Mutating a minibinder against a Bacilli resolvase

A phenylalanine sits on a helix at one end of the binding site on this target, a resolvase from Bacilli (possibly a single domain of it). The binder is a 65-residue minibinder with two helices.

Target sequence: MQYFYMRPYPDDPDCSAQQAEADQIDVTVRVVEAHDSAKRRTELEQMLEALQAGDEVIVTHLYVLADSTRHLIEMLEQMETRGATLWSLREHIRTSERTSLSFLETARHLVQLQSDVISMSTRAGLSKAKEQGKQTGRPRKPDENVRRAIAMYQSKEYSLADIREQTGISKSTLYRYLESETIDATDKG

Starting binder: PSEKLKEEMRLFNRLLDALFYGEDLFETLIGNDDPSDEDVRDYHRDMRKVNRTSEEILRMLKAVE

Nothing here is measured: every structure and every outcome is a computed prediction.

In the starting model, binder L5, E8, M9, F12 and L61 surround target F103. Binder L15, L19 and L58 cover the helix around target V111, and binder F26 and M47 reach target I118. Binder F20, E23 and D24 meet a second patch around target R70. Each round mutates the parent sequence, meaning the best design so far.

Round 1 assesses E8T/E27D/Y43V, and its predicted binding is far weaker than that of the parent sequence. Binder T8 still lies against target F103, D27 gains a salt bridge to target K39, and V43 loses the tyrosine's faint touch on target I118. The binder shifts, gaining hydrogen bonds to target Q114 and S121, but its L5 leaves target F103, F12 leaves target T106, and L19 loses its backbone hydrogen bond to target Q114. The gains apparently fail to cover the losses, though no single mutation can be blamed.

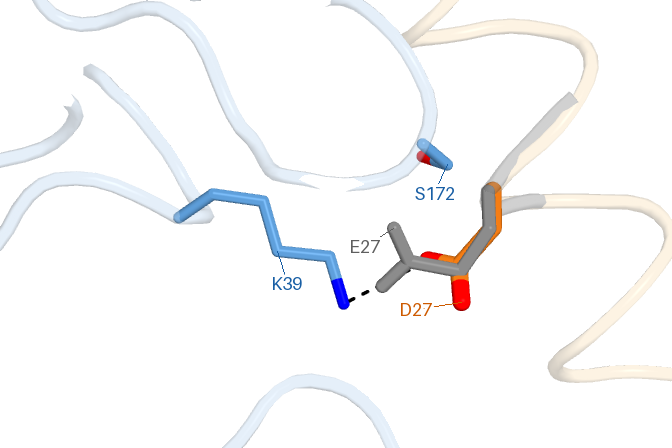
E27D with target K39 and S172, showing the old side chain in gray, the new in orange and target residues in blue. Here and below, any dashes link polar atoms that lie close in one sampled model; a bond that most other predictions lack is treated as absent in the text.

Round 2 sets E8W against the parent sequence: the variant is predicted to bind far more weakly. The glutamate, in the binder's first helix, rests on target F103, whereas the tryptophan variant cannot be placed reliably. Pairing aromatic rings can be favorable, but the indole may be too bulky for this crowded spot.

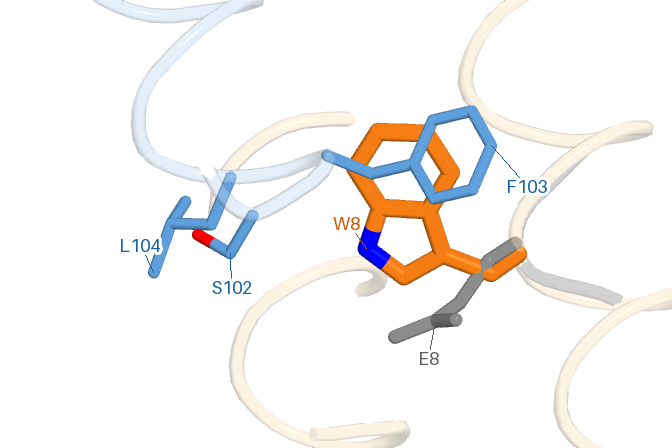
E8W overlaid on the earlier pose, with target S102, F103 and L104.

With E23W/D24I/D37A in round 3, predicted binding drops steeply. In the parent, binder E23 hydrogen-bonds to target T69, E23 and D24 both form salt bridges with target R70, and D37 has no stable partner. The variant has no dependable pose, plausibly because hydrophobic side chains cannot replace those polar links.

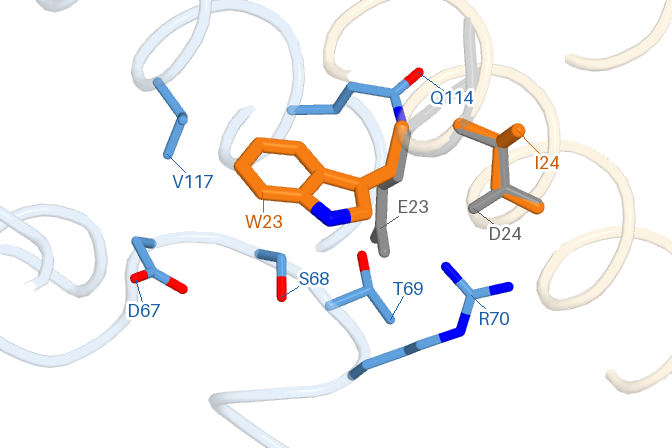
E23W/D24I overlaid on the earlier pose, near target S68, T69 and R70.

In round 4 the binder carries E3P/E56A and underperforms the parent sequence in modelled binding. Neither position holds a target contact before or after, yet the binder moves and its F26 comes off target I118. Proline may disturb the start of the first helix, but the contacts do not establish a cause.

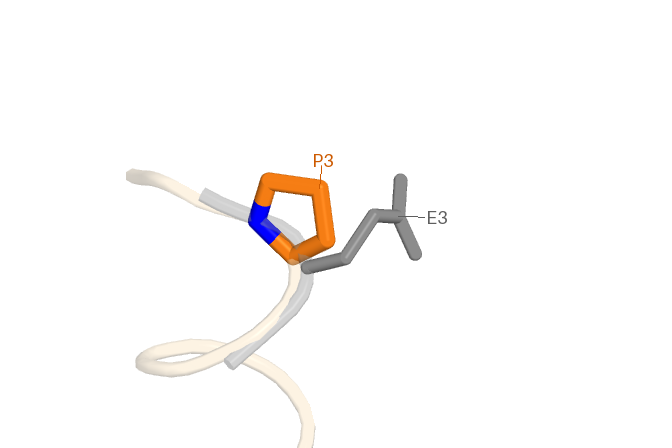
E3P, with no target residue near enough to draw.

The round 5 variant, E23V/F26S, appears in the prediction to bind far less strongly than the parent sequence. Valine removes the carboxylate that engages target T69 and R70, and serine removes the ring that covers target I118 and S121. No convincing complex emerges, and either loss could be responsible.

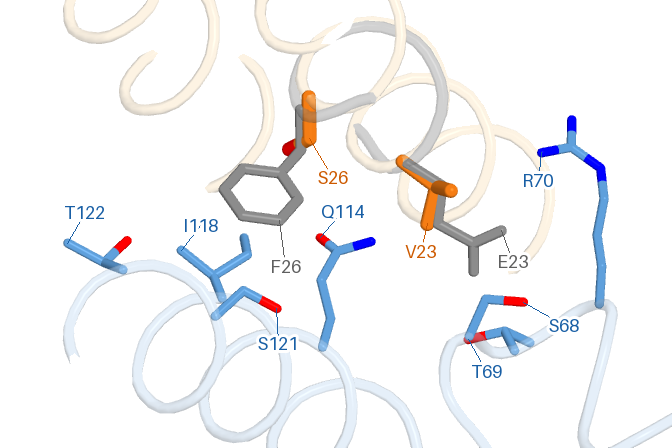
E23V/F26S overlaid on the earlier pose, with target T69, R70, I118 and S121.

Introducing L16F/E23K in round 6 is expected to lower binding sharply. Binder L16 only grazes target T69, I73 and L110, and lysine puts a positive charge where binder E23 pairs with target R70. The variant's placement is uncertain. Charge repulsion is a reasonable guess, although the larger ring at 16 may also interfere.

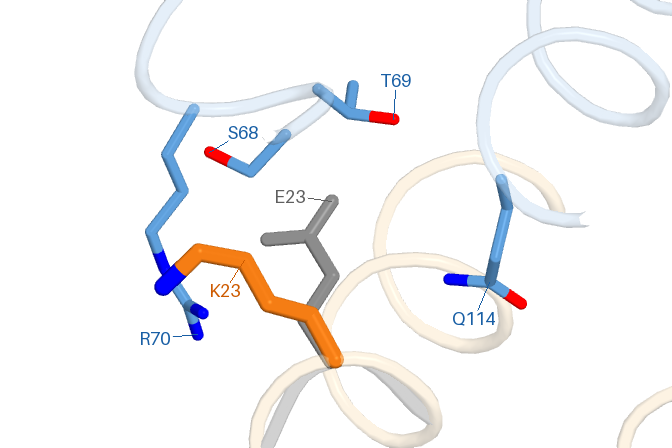
E23K overlaid on the earlier pose, with target S68, T69, R70 and Q114.

Round 7 examines D24A, whose computed binding is weaker than that of the parent sequence. Alanine gives up the salt bridge to target R70, and in the shifted pose binder F20 loses its backbone hydrogen bond to that arginine. Because the mutation stands alone, it suggests that the acid at 24 contributes in its own right.

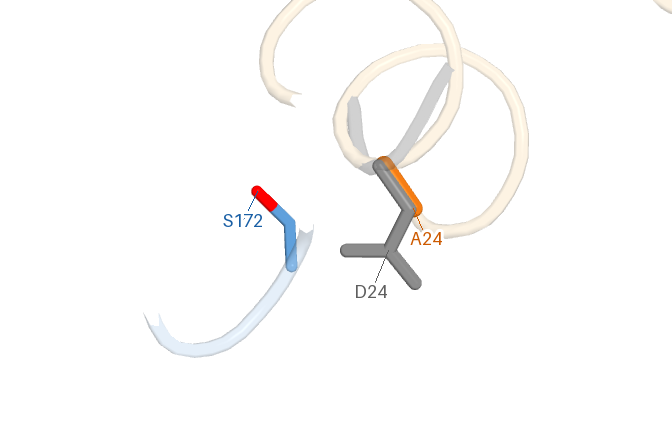
D24A, with target S172.

Round 8 compares D33P/E56A with the parent sequence: the variant is predicted to bind more tightly. Neither binder position, 33 in the connecting loop or 56 in the second helix, has a lasting target contact before or after. The pose adjusts and binder F20 loses its backbone hydrogen bond to target R70, so contacts do not explain the gain. Proline may stiffen the loop, though it is not tested alone. This variant becomes the parent sequence.

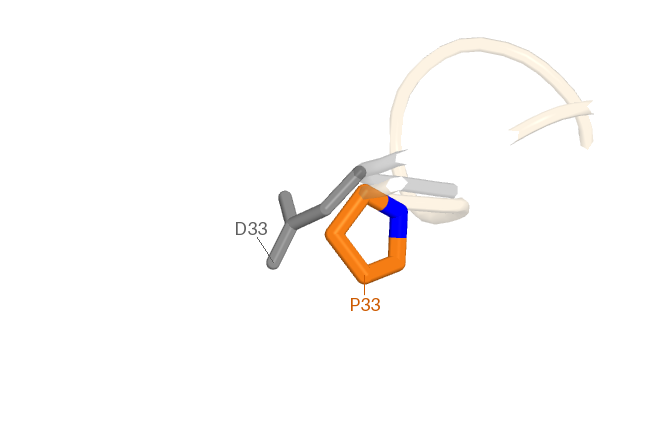
D33P, with no target residue within drawing range.

With E7I/E27H/K49R in round 9, predicted binding stays about where it is. In the new parent, binder E27 forms a salt bridge with target K39, while histidine merely brushes target S68. Binder positions 7 and 49 remain out of contact. The bridge seems dispensable, and the parent is retained.

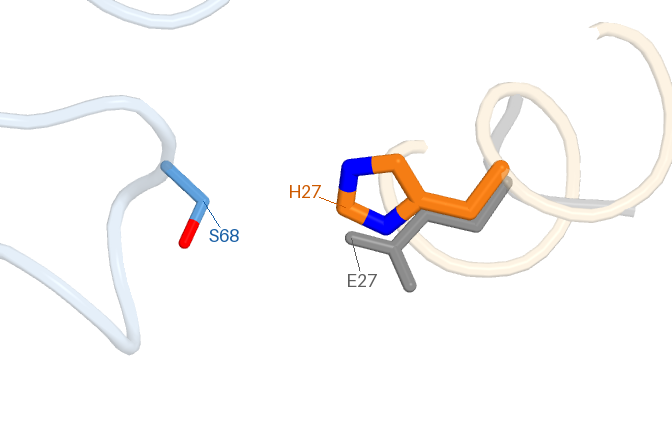
E27H, with target S68.

Carrying E8S in round 10, the binder roughly matches the parent sequence in modelled binding. Serine still touches target F103, and the shifted pose lets binder E65 hydrogen-bond to target S102 and the backbone of F103 and L104. A small polar residue seems tolerated at 8, but the added bonds bring no clear benefit and the mutation is not kept.

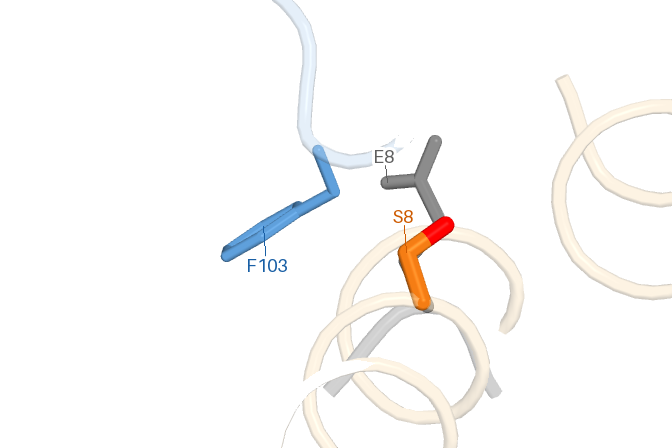
E8S, with target F103.

In round 11, the E8Q variant appears by computation to bind more strongly than the parent sequence. Glutamine keeps the contact with target F103, and binder F20 regains its backbone hydrogen bond to target R70. Having glutamate's reach without its charge may suit the edge of a nonpolar patch, where serine is shorter and tryptophan much bulkier. E8Q is carried forward.

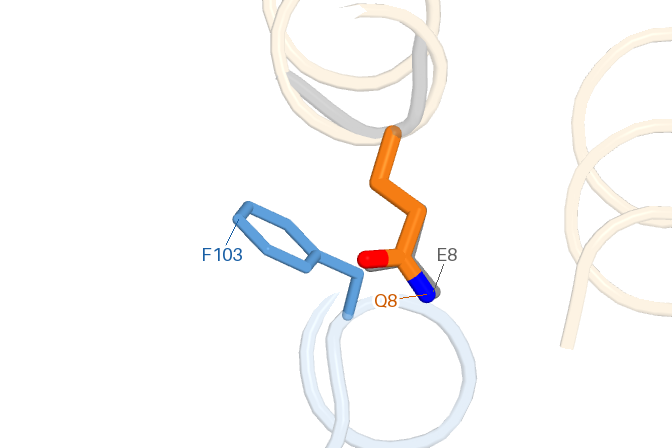
E8Q, with target F103.

Introducing D34E/S36H/E38V in round 12 leaves predicted binding essentially intact. In the parent's loop, D34 lies against target R140 and P142, contacts that E34 does not keep. Binder positions 36 and 38 have no stable partner either way. The loop contact probably matters little, and the parent stays.

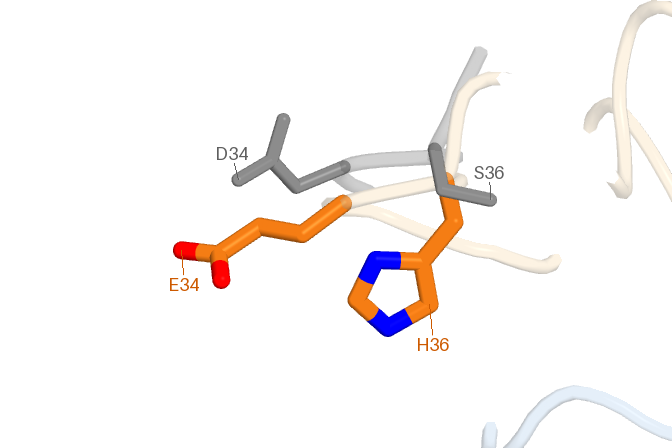
D34E/S36H, with no target residue close enough to show.

Round 13 tests Y21P/S36M/Y43F, and its expected binding is far weaker than that of the parent sequence. Of the original binder residues, only Y43 even skims the target, at I118, yet the variant finds no reliable pose. Proline at 21 could break the first helix between F20 and E23, although the other mutations cannot be ruled out.

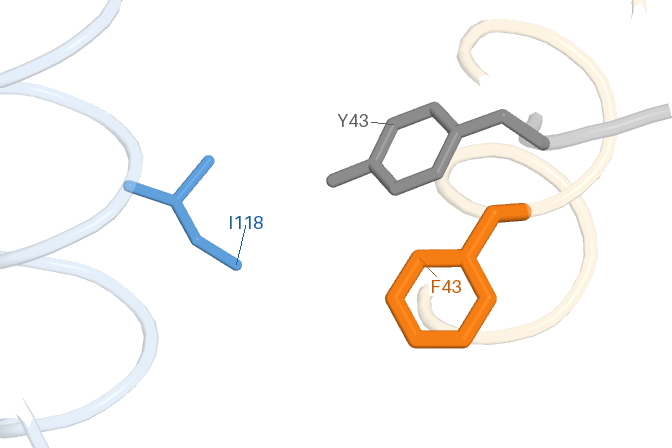
Y43F overlaid on the earlier pose, with target I118.

Round 14 puts K49E/S54L/V64A beside the parent sequence: the variant is predicted to bind more tightly. In the binder's second helix, S54 scarcely reaches target V111, whereas L54 packs against it. Positions 49 and 64 stay off the target. As the pose shifts, binder L15 and L58 leave target V111, and F20 loses its backbone hydrogen bond to target R70. The hydrophobic fit of leucine against valine is a plausible cause, though it is not isolated. All three mutations are kept.

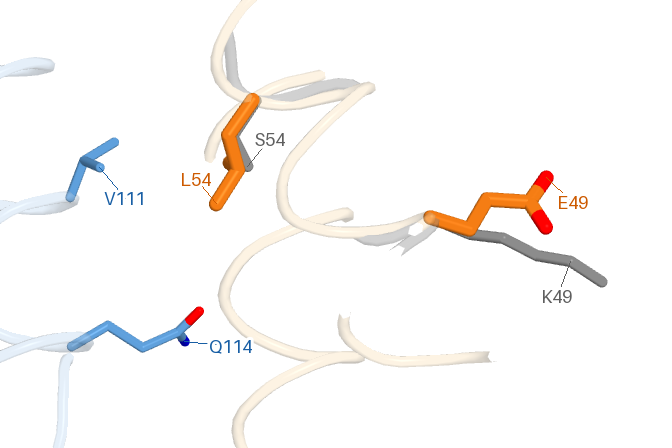
S54L/K49E, with target V111 and Q114.

With F12D/L16S/Y43M in round 15, computed binding falls a long way. Binder F12 spans target F103, T106, A107 and L110, while L16 and Y43 make only glancing contacts. The variant cannot be positioned with confidence, most likely because a charged aspartate replaces a ring on a largely nonpolar surface, though the other changes may add to the damage.

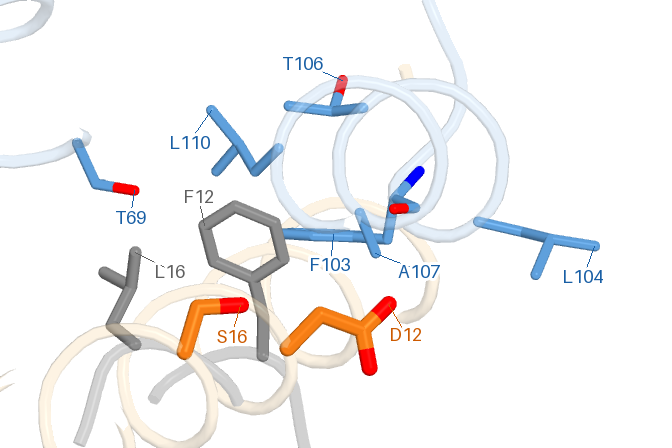
F12D/L16S overlaid on the earlier pose, with target T69, F103, T106, A107 and L110.

The best design is the round 14 variant, which carries E8Q/D33P/K49E/S54L/E56A/V64A. Its interface is modelled with confidence, and its predicted binding is far better than that of the start.

Final binder: PSEKLKEQMRLFNRLLDALFYGEDLFETLIGNPDPSDEDVRDYHRDMREVNRTLEAILRMLKAAE

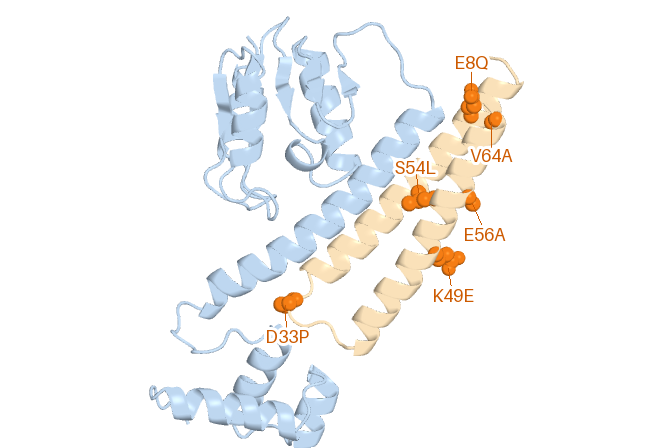
The final complex, with the target in pale blue, the binder in pale orange and the side chains changed from the start as orange spheres.

For this target, the predictions favor a broad hydrophobic face along the helix from target F103 to I118. Binder L5, M9, F12 and L61 enclose target F103, leucines at 15, 19, 54 and 58 cover the stretch around target A107 and V111, and F26 meets target I118. At binder position 8, neutral glutamine fares best among the residues tried. On the second patch, the predictions favor keeping binder F20 against target T69, R70 and I73, with acids at 23 and 24 facing the arginine. The evidence is cleanest for 24, since 23 is only ever changed alongside other positions.

The predictions argue against tryptophan at binder position 8 and, less directly, against small polar or charged replacements for F12 and F26, or a hydrophobic or positive residue at 23. Proline accompanies a predicted gain in the connecting loop, but both variants that place it in the first helix fare worse.